Mutating a minibinder against a Paludibacterium helix-turn-helix protein

The target is a helix-turn-helix protein from Paludibacterium: MGKAESFYPKICRAAALPLLRVMSGFQDRFRIEKAKLRLSAKDIARQVGVCQQTVYDWLAARQHPRMHHLSSLAALLNVSADYLLYGTHDSQRQQLLQDLSATLPQLSTYQITILLHAALEFRRRERQNP

The starting binder is: SEELREELEELIEDLKEAHREYLRAENEGDLERANSGYNDALVAADKIEDFLRDDAGLSPEEADEIAQKIVDAVNEIVAAEVAEEAAQ

Here is the predicted structure of the unmutated complex.
Amino acid sequence: MGKAESFYPKICRAAALPLLRVMSGFQDRFRIEKAKLRLSAKDIARQVGVCQQTVYDWLAARQHPRMHHLSSLAALLNVSADYLLYGTHDSQRQQLLQDLSATLPQLSTYQITILLHAALEFRRRERQNP
Amino acid sequence: SEELREELEELIEDLKEAHREYLRAENEGDLERANSGYNDALVAADKIEDFLRDDAGLSPEEADEIAQKIVDAVNEIVAAEVAEEAAQ
């Protein structure tokens, strides 16, 4: 069975680093899509119109592509710019929602009521203070 | 050729150094350095695969397989090095 992320190393050993990985989504998605299409950084640089080092700087999070390069990159990778920036399915959000959905039926009506009131208060504050 | 071998060895040393920095930062609890080292290690692995395809002429499948074996070997070597440093 091949790896979903292809050749990415198994470096992670601490719980704190997986948390940091979640916060660095653009680089991961870019690397995944690059691997799926079997493109080298040289291929990407040529087609997007940047130098090869710029592509590596994007992959290392030393630079972030400007909007017109992001659009070109998304088109090259056959994905949306929103996917590269935020994730195709808001995968982090969807996992959290799935975990919450699985957990709620195990709680008492009282516990669910408390959580609902807190969630409604957060939503109210968001609408008053966007 | 000798030039290709030397360039690959340099890329492998870059991977080793990034991985060392990652593990040392992780051991010290420095999350920002650990994240930077991890990203540098991933880019170093990207460079090895790109080199194998672009300069050494391997197929995408061969380059992927060989790069994965190199990364796995480096991970084991560096993990042992850093573990020994911590024990001293």

Every structure and every effect on binding described here comes from computation, not from measurement.

1. What happens with D50N and Q68T, given that binder D50 forms a salt bridge with target K34, touches S40 and hydrogen-bonds to Y56 and the A41 backbone, while binder Q68 rests on target F7? Prediction: Binding diminishes sharply, and no reliable bound structure emerges. Losing the D50 charge is a plausible cause, though Q68T may contribute.

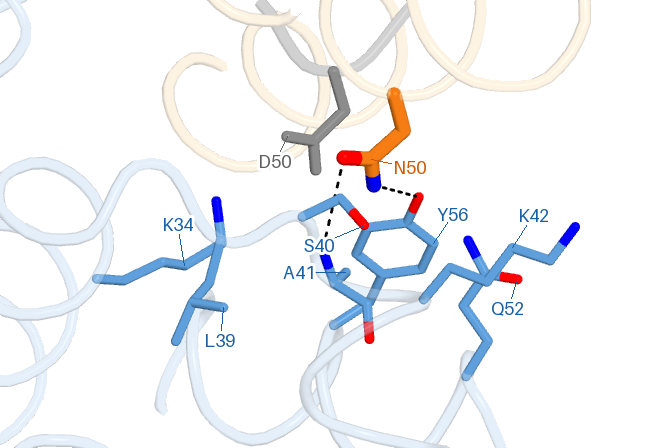
D50N near target K34, S40, A41 and Y56, with the old side chain gray, the new one orange and target residues blue. Dashes in these pictures mark polar contacts in a single prediction; the text counts only contacts that most of the models share.

2. What about A34D and E49M in helix 2, where A34 has no lasting target contact and E49 grazes target F7? Prediction: The pair boosts binding, making this variant the current lead. M49 brushes target F7, K34 and L39, while binder Y38 leaves target I11. These contacts do not clearly explain the gain.

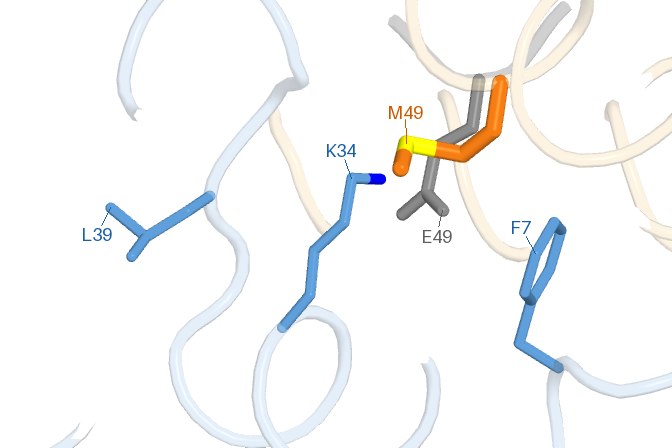
E49M beside target F7, K34 and L39.

3. Binder Y22, in helix 1, skims target A16, and binder K47 lies against target Y56. How do Y22F and K47Y fare? Prediction: They diminish binding. F22 meets target A15, Y47 stays on target Y56, and binder V71 reaches target I11. Removing a hydroxyl or a charge may cost more than this packing repays.

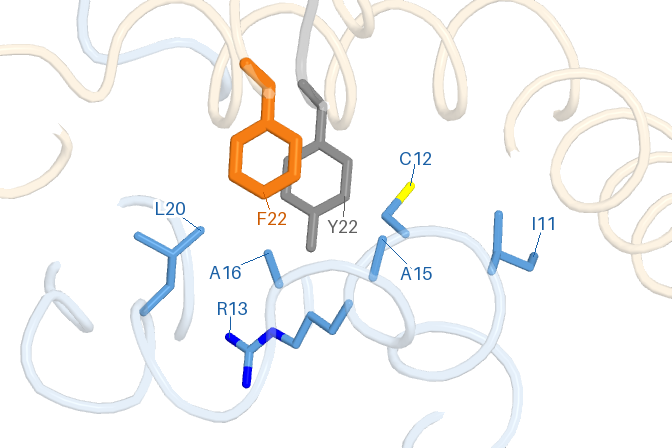
Y22F near target I11, A15 and A16.

4. Binder A45, in helix 2, just reaches target P9. What does A45M do? Prediction: Binding diminishes. Methionine contacts target Y8 and I11, and binder D46 gains target L59, but binder N39 loses target A60. The added bulk may disturb how the helix sits.

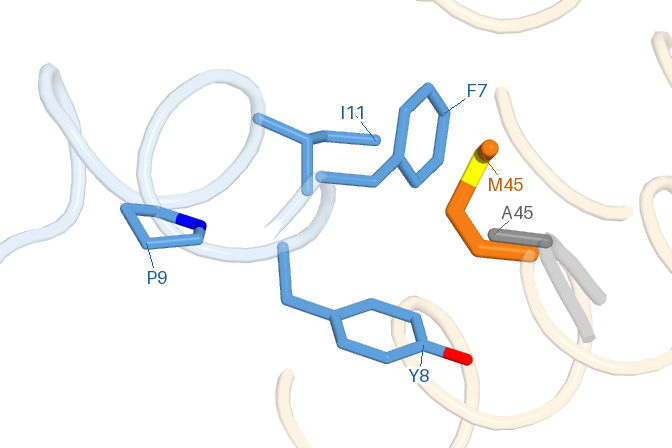
A45M among target F7, Y8, P9 and I11.

5. And N35D, at a helix 2 position that leans on target M23? Prediction: This mutation boosts binding and joins A34D and E49M in the current lead. D35 has no persistent target contact, while binder V71 gains target I11 and binder D54 nears the like charge of target D43. Any benefit seems indirect, perhaps a longer-range attraction to the positively charged target.

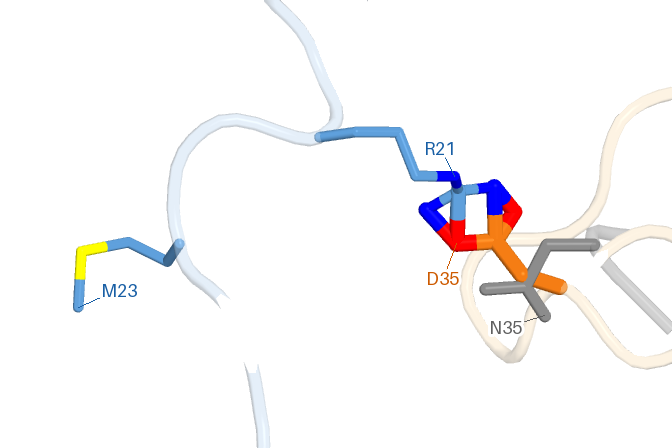
N35D with target R21 and M23.

6. Binder L23, in helix 1, has no regular target partner, whereas D50 engages target K34, S40, A41 and Y56. What follows from L23E and D50E? Prediction: Binding is greatly diminished, leaving no dependable model of the complex. Glutamate keeps the charge but may be too long for the D50 site; L23E could also unsettle the binder itself.

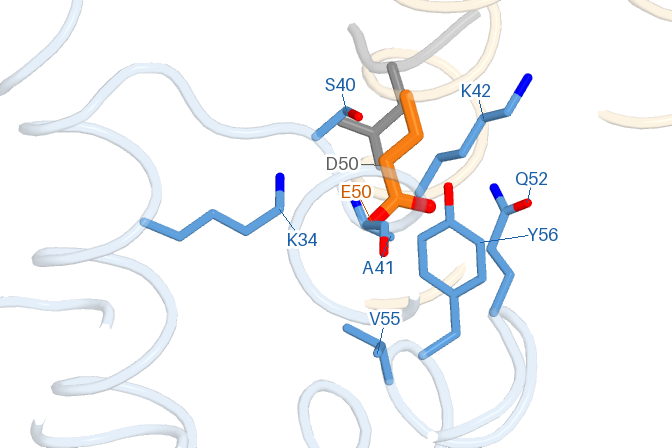
D50E overlaid on the current lead's pose, near target K34, S40, A41 and Y56.

7. In helix 2, N39 touches target A60 and D46 forms a salt bridge with target R31. What comes of N39I with D46Q? Prediction: Together they diminish binding severely, and the binder cannot be placed with confidence. Neutralizing the partner of R31 is a likely cost, but this variant cannot separate the mutations.

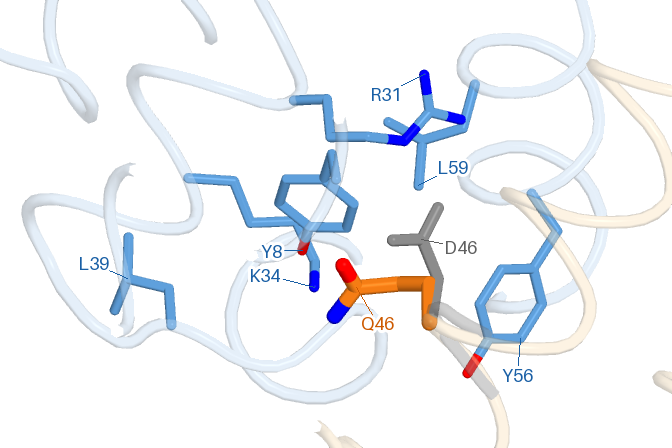
D46Q overlaid on the current lead's pose, near target Y8, R31 and K34.

8. What does N39I do alone, at that same contact with target A60? Prediction: It diminishes binding, though less than the pair does. Isoleucine still touches A60, but binder A45 loses target I11. Position 39 seems to prefer a polar side chain, and the comparison suggests that D46Q adds damage of its own.

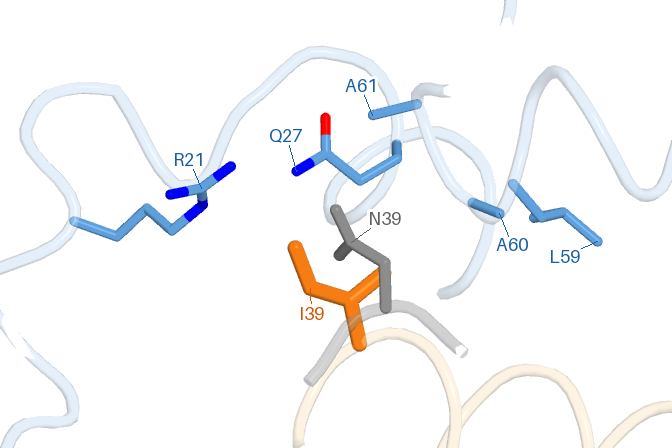
N39I beside target Q27, L59 and A60.

9. Binder D54, in helix 2, hydrogen-bonds to target S40, touches K42 and sits near D43. How does D54E compare? Prediction: Binding diminishes steeply. E54 keeps the hydrogen bond and remains near the negative D43, but rests against S40 instead of K42. The site may fit only the shorter acid, although this small rearrangement hardly explains so large a loss.

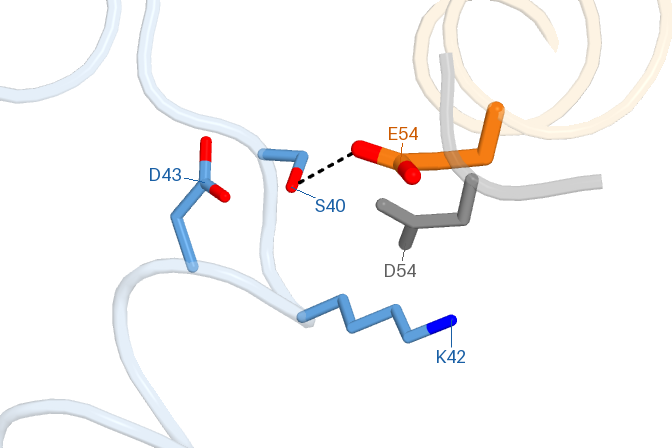
D54E with target S40, K42 and D43.

10. In the current lead, A45 sits against target I11. What is the effect of A45L? Prediction: Leucine greatly diminishes binding. It keeps I11, but the binder shifts, bringing its Y22, Y38 and A41 onto target P18, R21 and L17, respectively. Binder R53 loses its salt bridge to target D43, and binder D54 leaves target K42. As with methionine, there seems to be too little room.

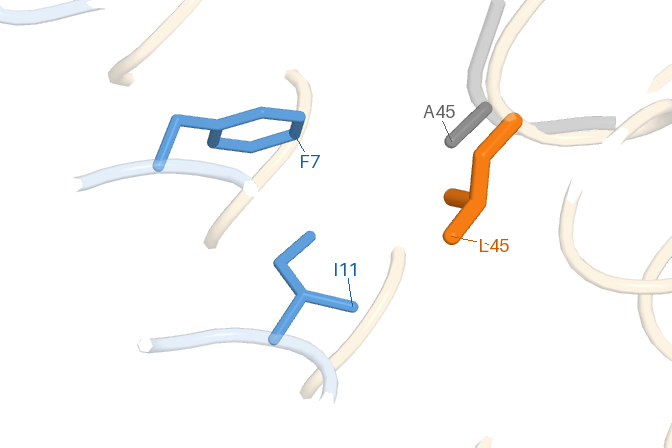
A45L next to target F7 and I11.

11. Midway along helix 2, L42 lies against target R31, and V43 nestles among target Y56, L59 and A60. What do L42Y and V43N bring? Prediction: Binding is much diminished. Y42 contacts target Y8 and R31, N43 hydrogen-bonds to target R31 and the Y56 backbone, and binder Y38 gains target R21. Burying an amide in a hydrophobic patch may be costly, as may fitting in the larger ring.

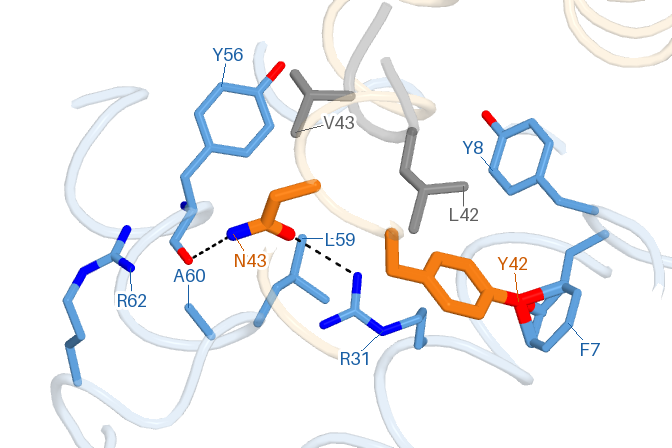
L42Y and V43N among target Y8, R31, Y56, L59 and A60.

12. Binder Y38 lightly brushes target L17 and R21, while binder R53 pairs with target D43 and hydrogen-bonds to the backbone of target R38. Where do Y38R and R53M take us? Prediction: They boost binding, and both enter the current lead. The binder repositions, its new R38 forming a salt bridge with target D28 and M53 settling on target S40. Binder N39 gains a hydrogen bond to target Q27, while binder D64 loses a salt bridge with target R38. The new polar contacts may outweigh those lost, but neither mutation can be credited alone.

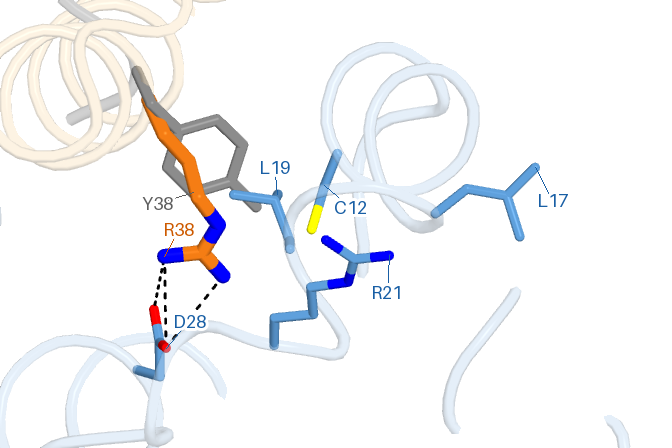
Y38R near target L17, R21 and D28.

13. What of H19Q and L42I, when H19 in helix 1 grazes target I11 and binder L42 contacts target C12 and R31? Prediction: This pair strongly diminishes binding. Q19 still grazes I11, and I42 keeps R31 but trades C12 for target Y8. Binder D46 gains a salt bridge with target K34, while binder N39 loses its bond to target Q27. Isoleucine's branching near the backbone may fit poorly, though H19Q could share the blame.

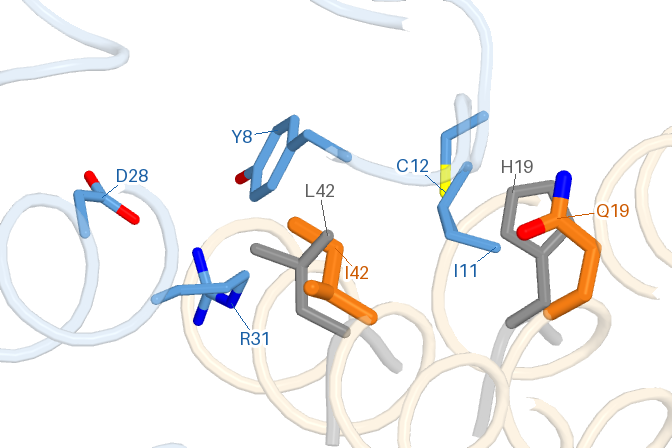
L42I and H19Q with target Y8, I11, C12 and R31.

14. Binder E26, in helix 1, lacks a consistent target contact, and L42 rests on target C12 and R31. How do E26D and L42E play out? Prediction: Binding diminishes sharply. E42 forms a salt bridge with R31 but also approaches the negative target D28. Repulsion and lost hydrophobic packing probably outweigh the bridge, with the role of E26D unresolved.

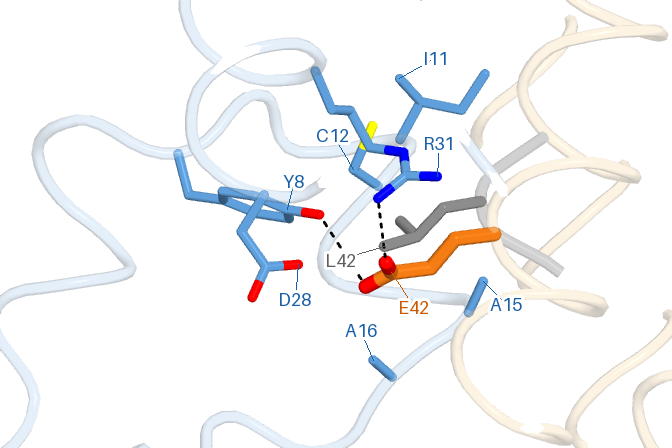
L42E near target C12, D28 and R31.

15. In helix 1, L15 and Y22 make glancing contact with target I11 and P18, respectively. What happens with L15Y and Y22R? Prediction: The mutations diminish binding. Neither new residue holds a target contact, the binder shifts, and its N39 loses a hydrogen bond to the target A60 backbone. The effect may pass indirectly to helix 2.

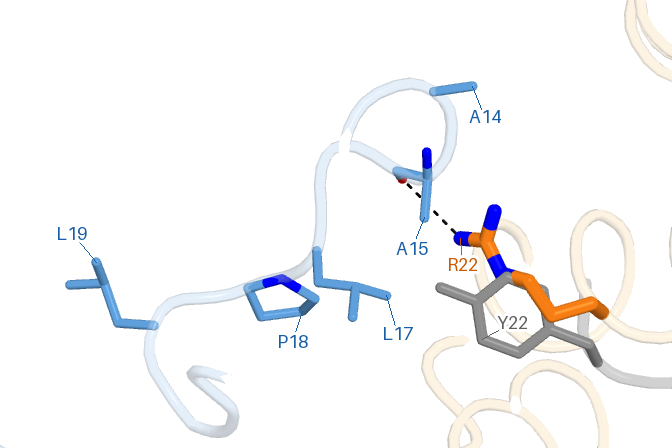
Y22R near target A15, L17 and P18.

16. Binder N39 hydrogen-bonds to target Q27 and the A60 backbone, and D50 retains its network with target K34, S40, A41 and Y56. What results from N39I with D50T? Prediction: Binding is heavily diminished, with no trustworthy bound arrangement. Isoleucine's side chain cannot hydrogen-bond and threonine cannot form a salt bridge, so both probably contribute.

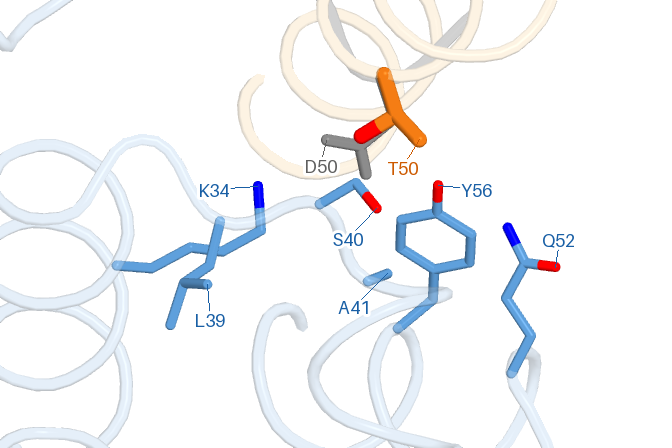
D50T overlaid on the current lead's pose, near target K34, S40, A41 and Y56.

The best design is variant 12, which carries A34D, N35D, Y38R, E49M and R53M, a set predicted to boost binding greatly over the start: SEELREELEELIEDLKEAHREYLRAENEGDLERDDSGRNDALVAADKIMDFLMDDAGLSPEEADEIAQKIVDAVNEIVAAEVAEEAAQ

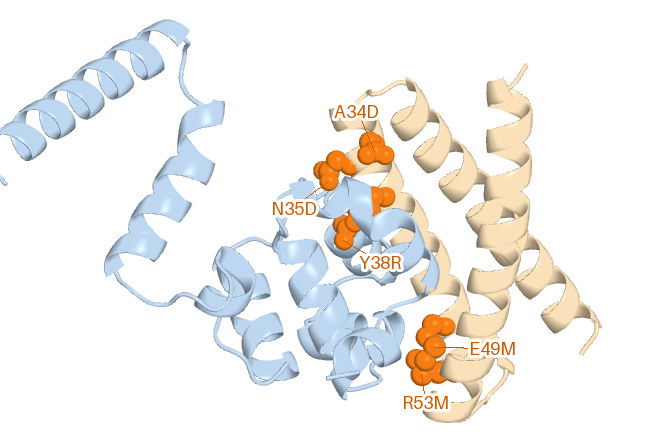
The final complex, with the target pale blue, the binder pale orange and side chains that differ from the start as orange spheres.

What, then, does this target want? The predictions favor an interface carried by binder helix 2, with short acids at one end of it: D46 for target R31, D50 for target K34, A41 and Y56, and D54 for target S40 and K42. Toward the other end, binder R38 pairs with target D28, D40 pairs with target R62, and a polar N39 bonds to target Q27 and A60. Between them, the predictions favor hydrophobic side chains, with L42 against target C12 and R31, V43 on target Y56, L59 and A60, and a small alanine at 45.

They disfavor bulk at binder position 45, isoleucine at 39 and a longer acid at 54. Replacing binder L42, V43, D46 or D50 also looks risky, although that evidence comes only from paired mutations.